# Fitting a minibinder to the strands and loops of a TUDOR domain

A surface of short strands and polar loops poses an awkward problem. Its hydroxyls, amides and exposed backbone are already well served by water, so a binder has to replace the hydrogen bonds it displaces while finding enough carbon to bury. Here that surface belonged to the Hypervirulence associated protein TUDOR domain-containing protein, and the binder was an 82-residue minibinder with three helices.

Target sequence: MAFSTGDRVQWNTPQGPTQGTVRSTHTDEFEFKGQTFKATDDDPVHEVESEKTGSQAAHHASALEAAPED

Starting binder: SAEEEFAAEAASEEATAIINNADKDISLRAARRLSELLLFLINYYAVKFRRTGSRRARRLAIHWINEYIKLLRRLARKLASQ

Here is the predicted structure of the unmutated complex.
Amino acid sequence: MAFSTGDRVQWNTPQGPTQGTVRSTHTDEFEFKGQTFKATDDDPVHEVESEKTGSQAAHHASALEAAPED
Amino acid sequence: SAEEEFAAEAASEEATAIINNADKDISLRAARRLSELLLFLINYYAVKFRRTGSRRARRLAIHWINEYIKLLRRLARKLASQ
């Protein structure tokens, strides 16, 4: 399932779950931080901003979950 | 230090993003960056384990070592296919 800009999401890291905010969405191939992402309509790629670090990372929607509000 | 912990968290987030997207064919640029991040993370957690005995730090150091091994195997396979 895809997310919208402003949605709070989470993904897993070895250090634990990490939360962030969706800042943009891609539905076709693009390059981000030197890596090609093959986004599709069925599995788009979101650029998310980490709450902890402020860094942006790109993740397929299939790797993301809705973050709990509390 | 708090600065080192922040840097380790950022490196973990970036490395995870590269690893999760690294499919069959990682670019040289992405591989170079991932290697840099992994070596930093390995050192950070290995030193933290040595200083504190933290089992979490030991587990994370081993995790990032294993990711580095996977990267090297992927690069070797890429070279072998030329």

Nothing was measured in a lab; all structures and effects on binding were predicted by a model. Each variant was built on the baseline, the best design so far, and its substitutions were carried forward only if the predicted effect was positive.

## 1. H63Y

The binder's His63, in helix 3, rested against the target's Pro14. Changing it to tyrosine had a neutral predicted effect. The new ring kept that contact, suggesting that either flat side chain could cover the proline.

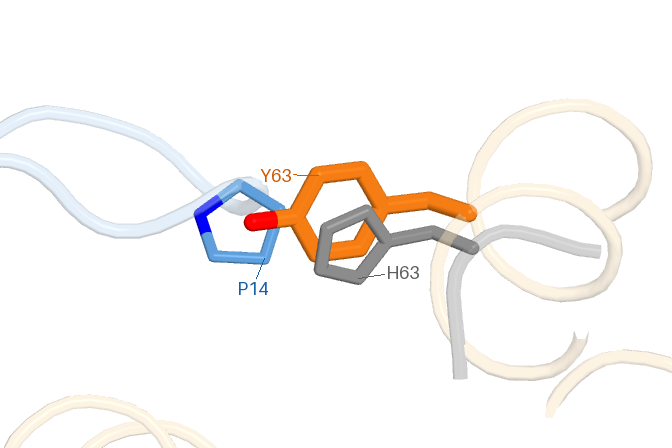
H63Y beside target Pro14, with the old side chain gray, the new one orange and the target blue. Here and below, any dashes link polar atoms that lie close in one sampled model; the description keeps to bonds found in a majority of the models.

## 2. R56N

Asparagine replaced Arg56 in helix 3, a hydrogen-bond partner for the backbone of target Gln15. The prediction was essentially unchanged. Asn56 made no lasting contact, but binder Arg59 picked up a bond to the backbone of target Pro14, perhaps compensating.

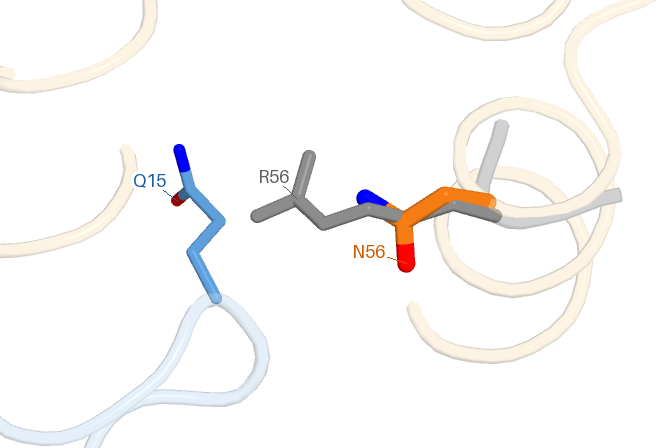
R56N with target Gln15.

## 3. F6L

Phe6, which lay against target Thr53 from helix 1, became leucine. The predicted effect was positive, and F6L entered the baseline. Leu6 touched both Lys52 and Thr53 of the target, so its branched side chain may have fitted this loop better than a rigid ring.

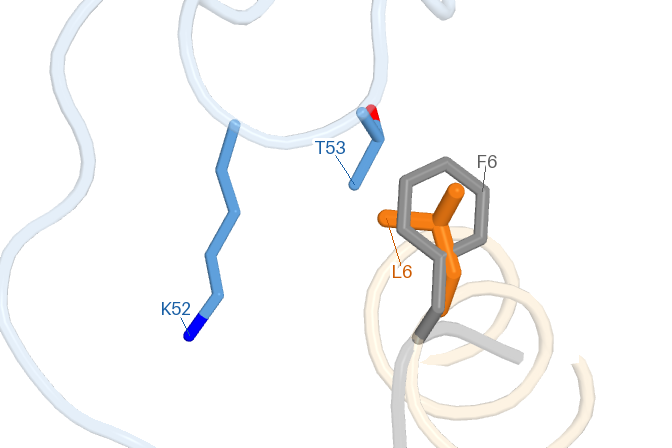
F6L with target Lys52 and Thr53.

## 4. S12L+T16Q+L60D

In helix 1, Ser12 hydrogen-bonded to target Gln15 and Thr16 touched target Thr13, while Leu60 in helix 3 covered target Pro14 and Gln15. Replacing all three had a strongly negative predicted effect. The binder could no longer be placed reliably, leaving no contacts to interpret. Losing a hydroxyl and putting charge against a proline were both plausible costs.

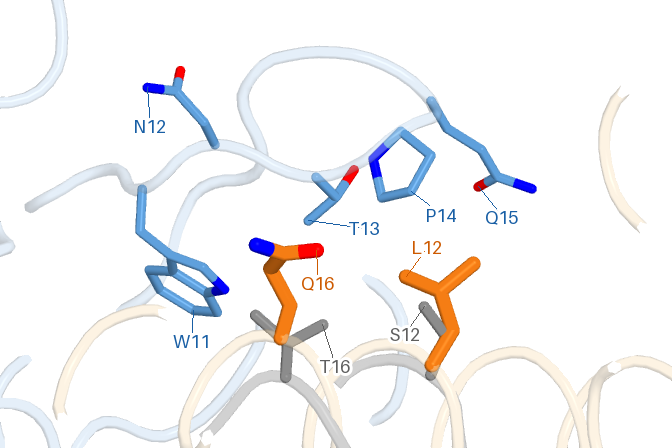
S12L and T16Q with the target stretch from Trp11 to Gln15.

## 5. F40T+R51K

Neither Phe40 nor Arg51, both in helix 2, consistently touched the target. Threonine and lysine in their places were predicted to be neutral. They too stayed off the interface, although binder Glu13 lost its contact with target Thr18.

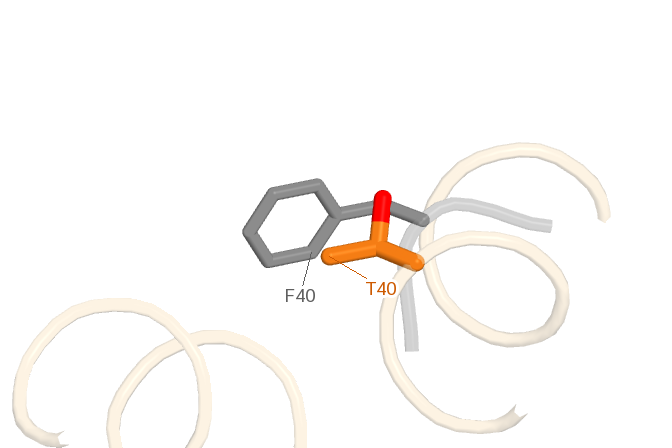
F40T, with no target residue near enough to draw.

## 6. S35R

The binder's Ser35, another helix 2 residue without a target partner, became arginine. This left the prediction about level, probably because the added charge found no partner either.

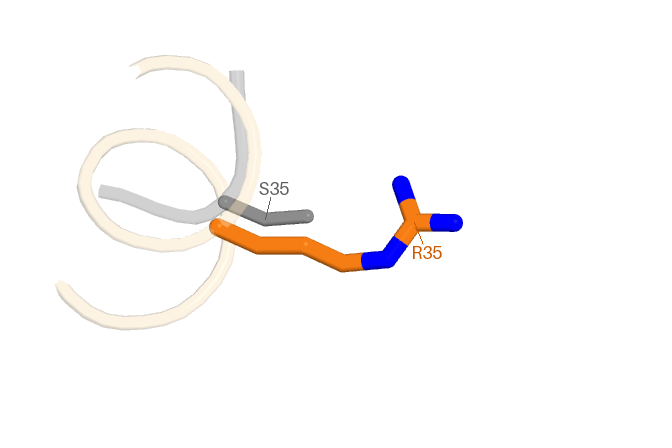
S35R, with no target residue in drawing range.

## 7. S12D+H63Y

Aspartate replaced Ser12, the partner of target Gln15, and tyrosine again replaced His63 beside target Pro14. Together they had a negative predicted effect. Asp12 kept the hydrogen bond and added contact with Pro14, but binder Thr16 left target Thr13, and binder Ile18 lost its backbone bond to target Gln35. Since H63Y alone had been neutral, the aspartate was the likelier cause, possibly by shifting helix 1.

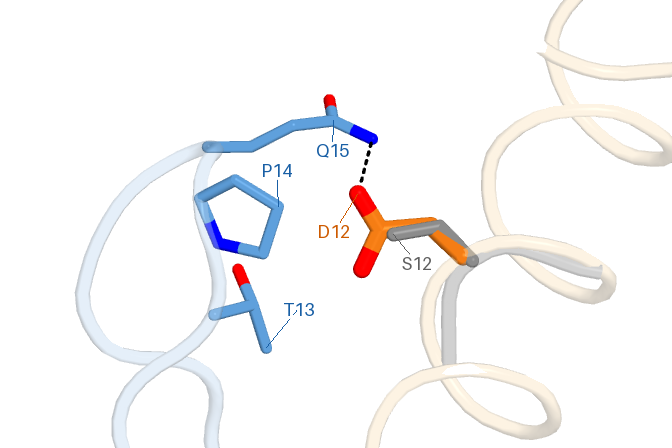
S12D with target Thr13, Pro14 and Gln15.

## 8. E13D

Glu13 in helix 1 hydrogen-bonded to the target's Ser50 and Thr53 and leaned on its Thr18 and Thr53. Shortening it by one carbon was negative in the prediction. Asp13 bonded to target Trp11 instead, and the binder's Leu6, Thr16 and Ile18 all lost interactions. With the charge unchanged, reach appeared to matter.

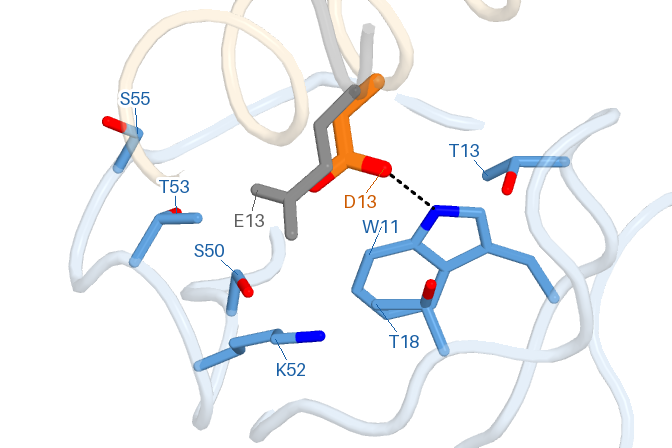
E13D with target residues including Trp11, Ser50 and Thr53.

## 9. A8G+N21K

Ala8 in helix 1 only grazed target Gln15, whereas Asn21 lay against target Gln35 and Phe37 and bonded to the backbone of Thr36. The predicted effect of substituting both was negative. Lys21 preserved those contacts, yet the backbone bond from binder Ile18 to target Gln35 disappeared. Glycine may have loosened the helix, or lysine may have nudged it aside.

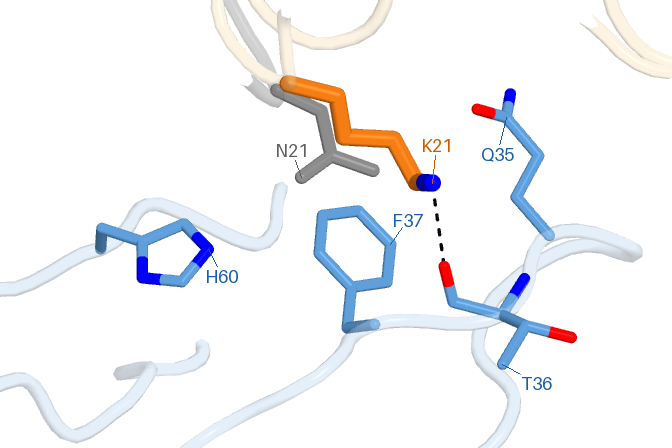
N21K with target Gln35, Thr36, Phe37 and His60.

## 10. E9D+A22M+K24D

Glu9 in helix 1 formed a salt bridge with target Lys52, while Ala22 and Lys24 in the following loop had no regular partners. This combination had a positive predicted effect and became the baseline. Asp9 kept the bridge and gained a hydrogen bond to target Gln15, Met22 brushed target Gln35, and Asp24 remained free. The shorter acid may have fitted better, but its contribution was not isolated.

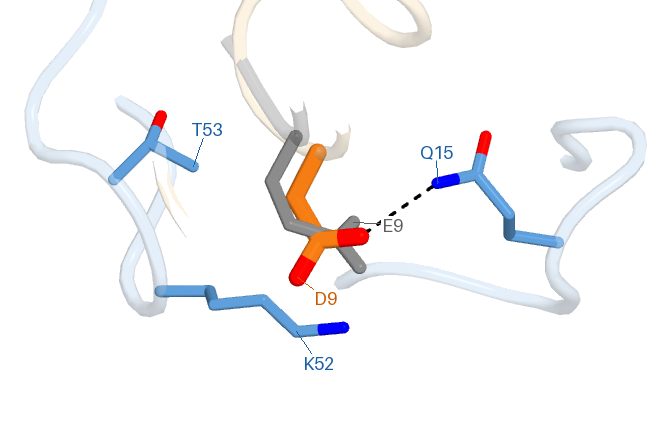
E9D with target Gln15, Lys52 and Thr53.

## 11. D9S+Y45D+L60I

The binder's Asp9, Tyr45 (helix 2) and Leu60 all met target Gln15, with Asp9 also pairing with target Lys52 and Leu60 covering target Pro14. Changing all three came out neutral in the prediction. The salt bridge and the hydrogen bonds from positions 9 and 45 vanished, and Ile60 touched only Gln15. The contacts did not explain why this cost so little.

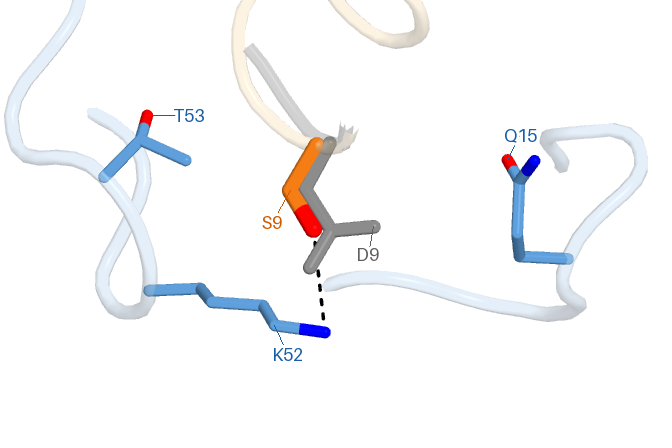
D9S with target Gln15, Lys52 and Thr53.

## 12. A10T+E13Y+M22Y

On the binder, Ala10 sat against target Thr53, Glu13 bonded to target Ser50 and Thr53, and Met22 skimmed target Gln35. The predicted effect of enlarging them was strongly negative, and no dependable docked structure emerged. Crowding near Thr53 and loss of the glutamate's bonds were possible reasons.

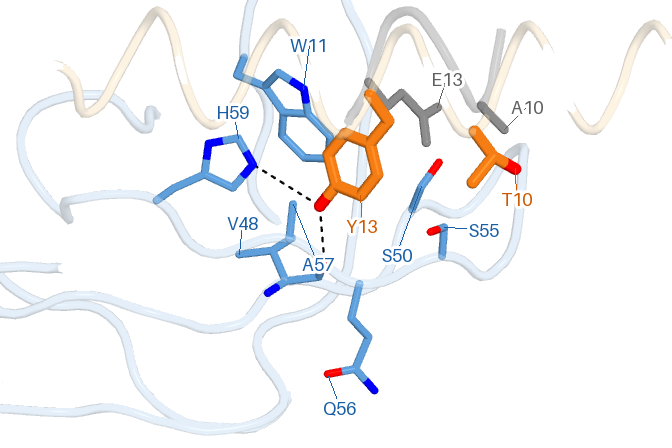
E13Y and A10T with target residues including Trp11, Val48 and Ser50.

## 13. A46G

Glycine replaced Ala46, a helix 2 residue outside the interface. No appreciable change was predicted. Glycine often destabilizes helices, but here the contacts stayed as they were.

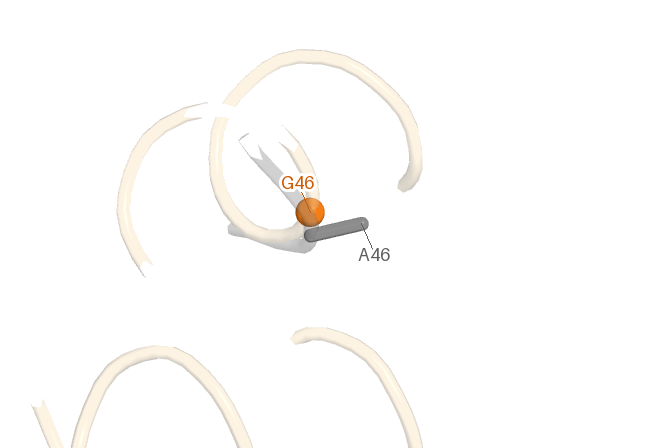
A46G, with no target residue close enough to show.

## 14. L37S+F40T

Leu37 and Phe40, hydrophobic helix 2 residues with no persistent target contact, gave way to small polar ones. The predicted effect was positive, so both substitutions joined the baseline. Neither new residue reached the target, but binder Arg33 now lay against target Lys33 despite their like charges, and binder Asn21 slipped off target Gln35. The gain seemed indirect, perhaps a resettling of helix 2.

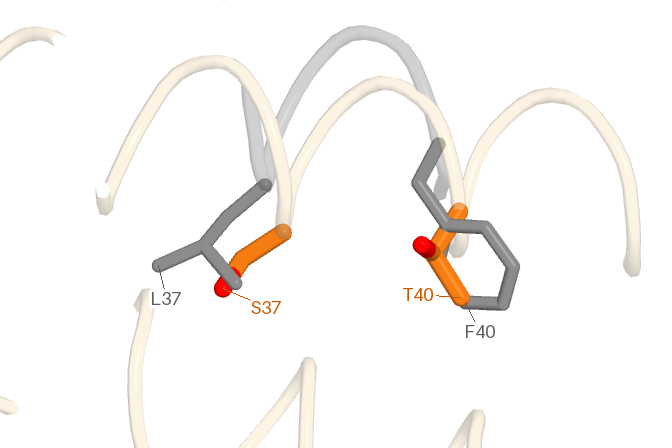
L37S and F40T, with no target residue near enough to appear.

## 15. I18K

Lysine replaced Ile18 in helix 1, which held target Gln35 through both close contact and a backbone hydrogen bond. The model predicted a negative effect. Lys18 kept both interactions and added a bond to the backbone of target Lys33, while binder Arg29 lost touch with target Gly34. More positive charge near that lysine may have outweighed the extra bond.

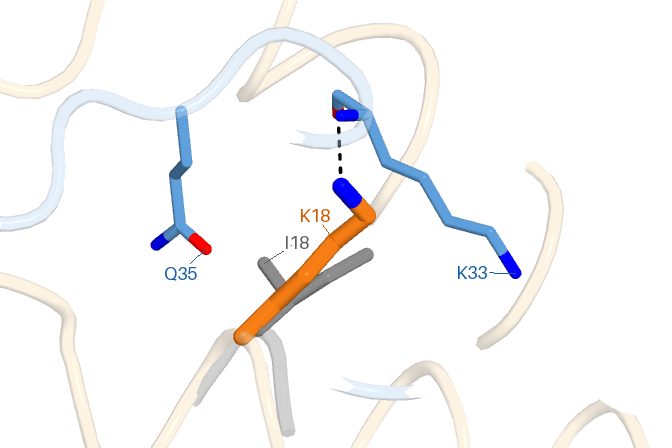
I18K with target Lys33 and Gln35.

## 16. D9E+R33M

Binder Asp9 paired with target Lys52, and binder Arg33 faced the like charge of target Lys33. Swapping in glutamate and methionine was neutral in the model. Met33 kept the contact without the repulsion, while Glu9 gave up the salt bridge and bonded to target Gln15. Gains and losses may have cancelled.

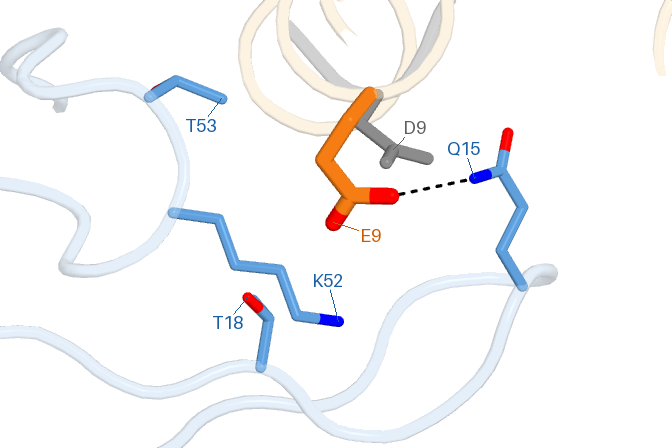
D9E with target Gln15, Thr18, Lys52 and Thr53.

## 17. I18H+N20H+A30H

Histidine went into three binder positions: Ile18 against target Gln35, Asn20 at the edge of target His59, and Ala30 in helix 2, just touching the target from Lys33 to Gln35. A large negative effect was predicted. His18 and His30 both engaged Gln35, but the binder's Ser27 and Arg29 let go of target Gly34. The bulky rings may have wedged that loop away.

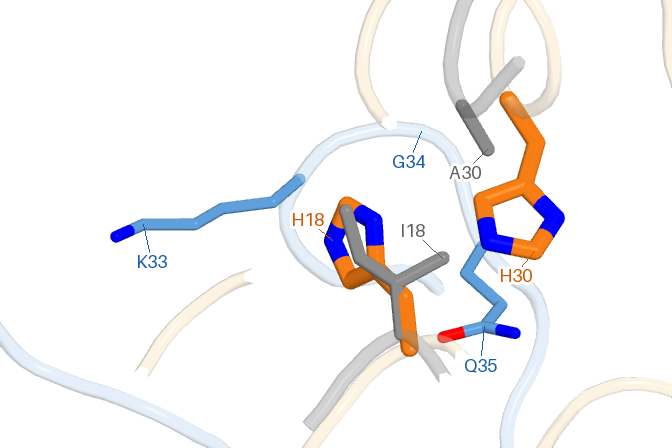
A30H and I18H with target Lys33, Gly34 and Gln35.

## 18. A17Q

Ala17 in helix 1, in light contact with the target's Gln35, Ala57, Ala58 and His59, became glutamine. Its predicted effect was negative. Gln17 reached the target's Phe32, Phe37 and Ala57 and bonded to the Ala58 backbone, but binder Asn21 lost its bond to target Thr36, gaining one to Gln35. Burying a larger polar group probably cost more than the new contacts returned.

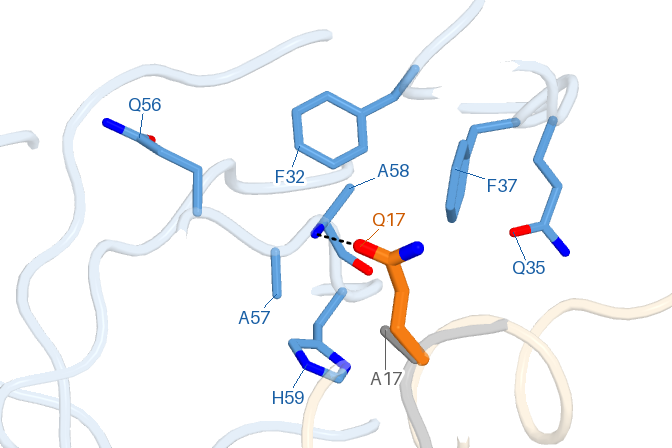
A17Q with target residues including Phe32, Phe37, Ala57 and Ala58.

## 19. E13L

Leucine replaced binder Glu13, the hydrogen-bond partner of target Ser50 and Thr53. The predicted effect came out negative. Leu13 nestled against the target's Trp11, Thr18 and Thr53, but its side chain could accept no hydrogen bonds. Taken with E13D, this suggested that the position needed both length and a polar tip.

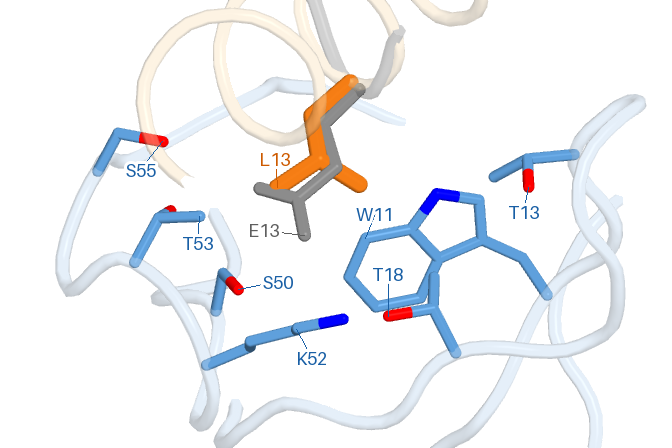
E13L with target residues including Trp11, Thr18, Ser50 and Thr53.

## The final design and what this target wants

The best design was variant 14, carrying F6L+E9D+A22M+K24D+L37S+F40T. Relative to the start, the predicted effect was strongly positive, and the interface was modelled with confidence.

Final binder: SAEEELAADAASEEATAIINNMDDDISLRAARRLSESLLTLINYYAVKFRRTGSRRARRLAIHWINEYIKLLRRLARKLASQ

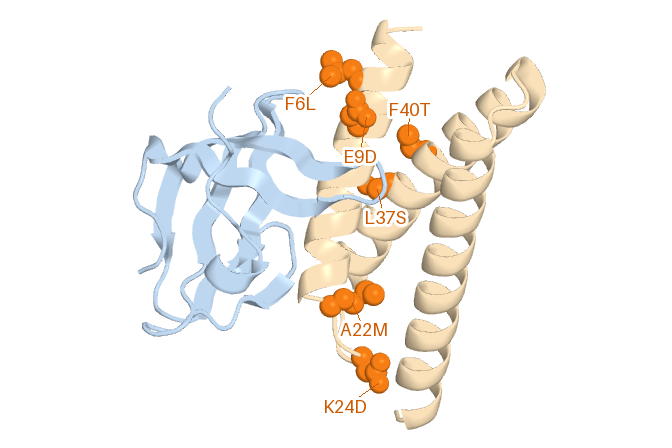
The final complex, with the target pale blue, the binder pale orange and side chains that differ from the start as orange spheres.

Along binder helix 1, the predictions favored a glutamate at 13, long enough to bond to target Ser50 and Thr53, and leucine over phenylalanine at 6, against target Lys52 and Thr53. They also favored small residues at 12 and 17, and isoleucine at 18 with its backbone bond to target Gln35 intact. Binder Asn21, Ser27 and Arg29 completed the modelled hold on the target from Gly34 to Phe37.

Other contacts looked more forgiving. The binder's Tyr45, Arg56, Leu60, His63 and Trp64 surrounded target Pro14 and Gln15, and several could change at little predicted cost, as could the salt bridge from binder Asp9. Away from the interface, small polar residues at 37 and 40 were favored as a pair.

The predictions argued against shortening Glu13 or making it nonpolar, adding charge at 12 or 18, and crowding the space around 17, 18 and 30. Extra contacts were no guarantee of improvement, especially when they displaced existing hydrogen bonds.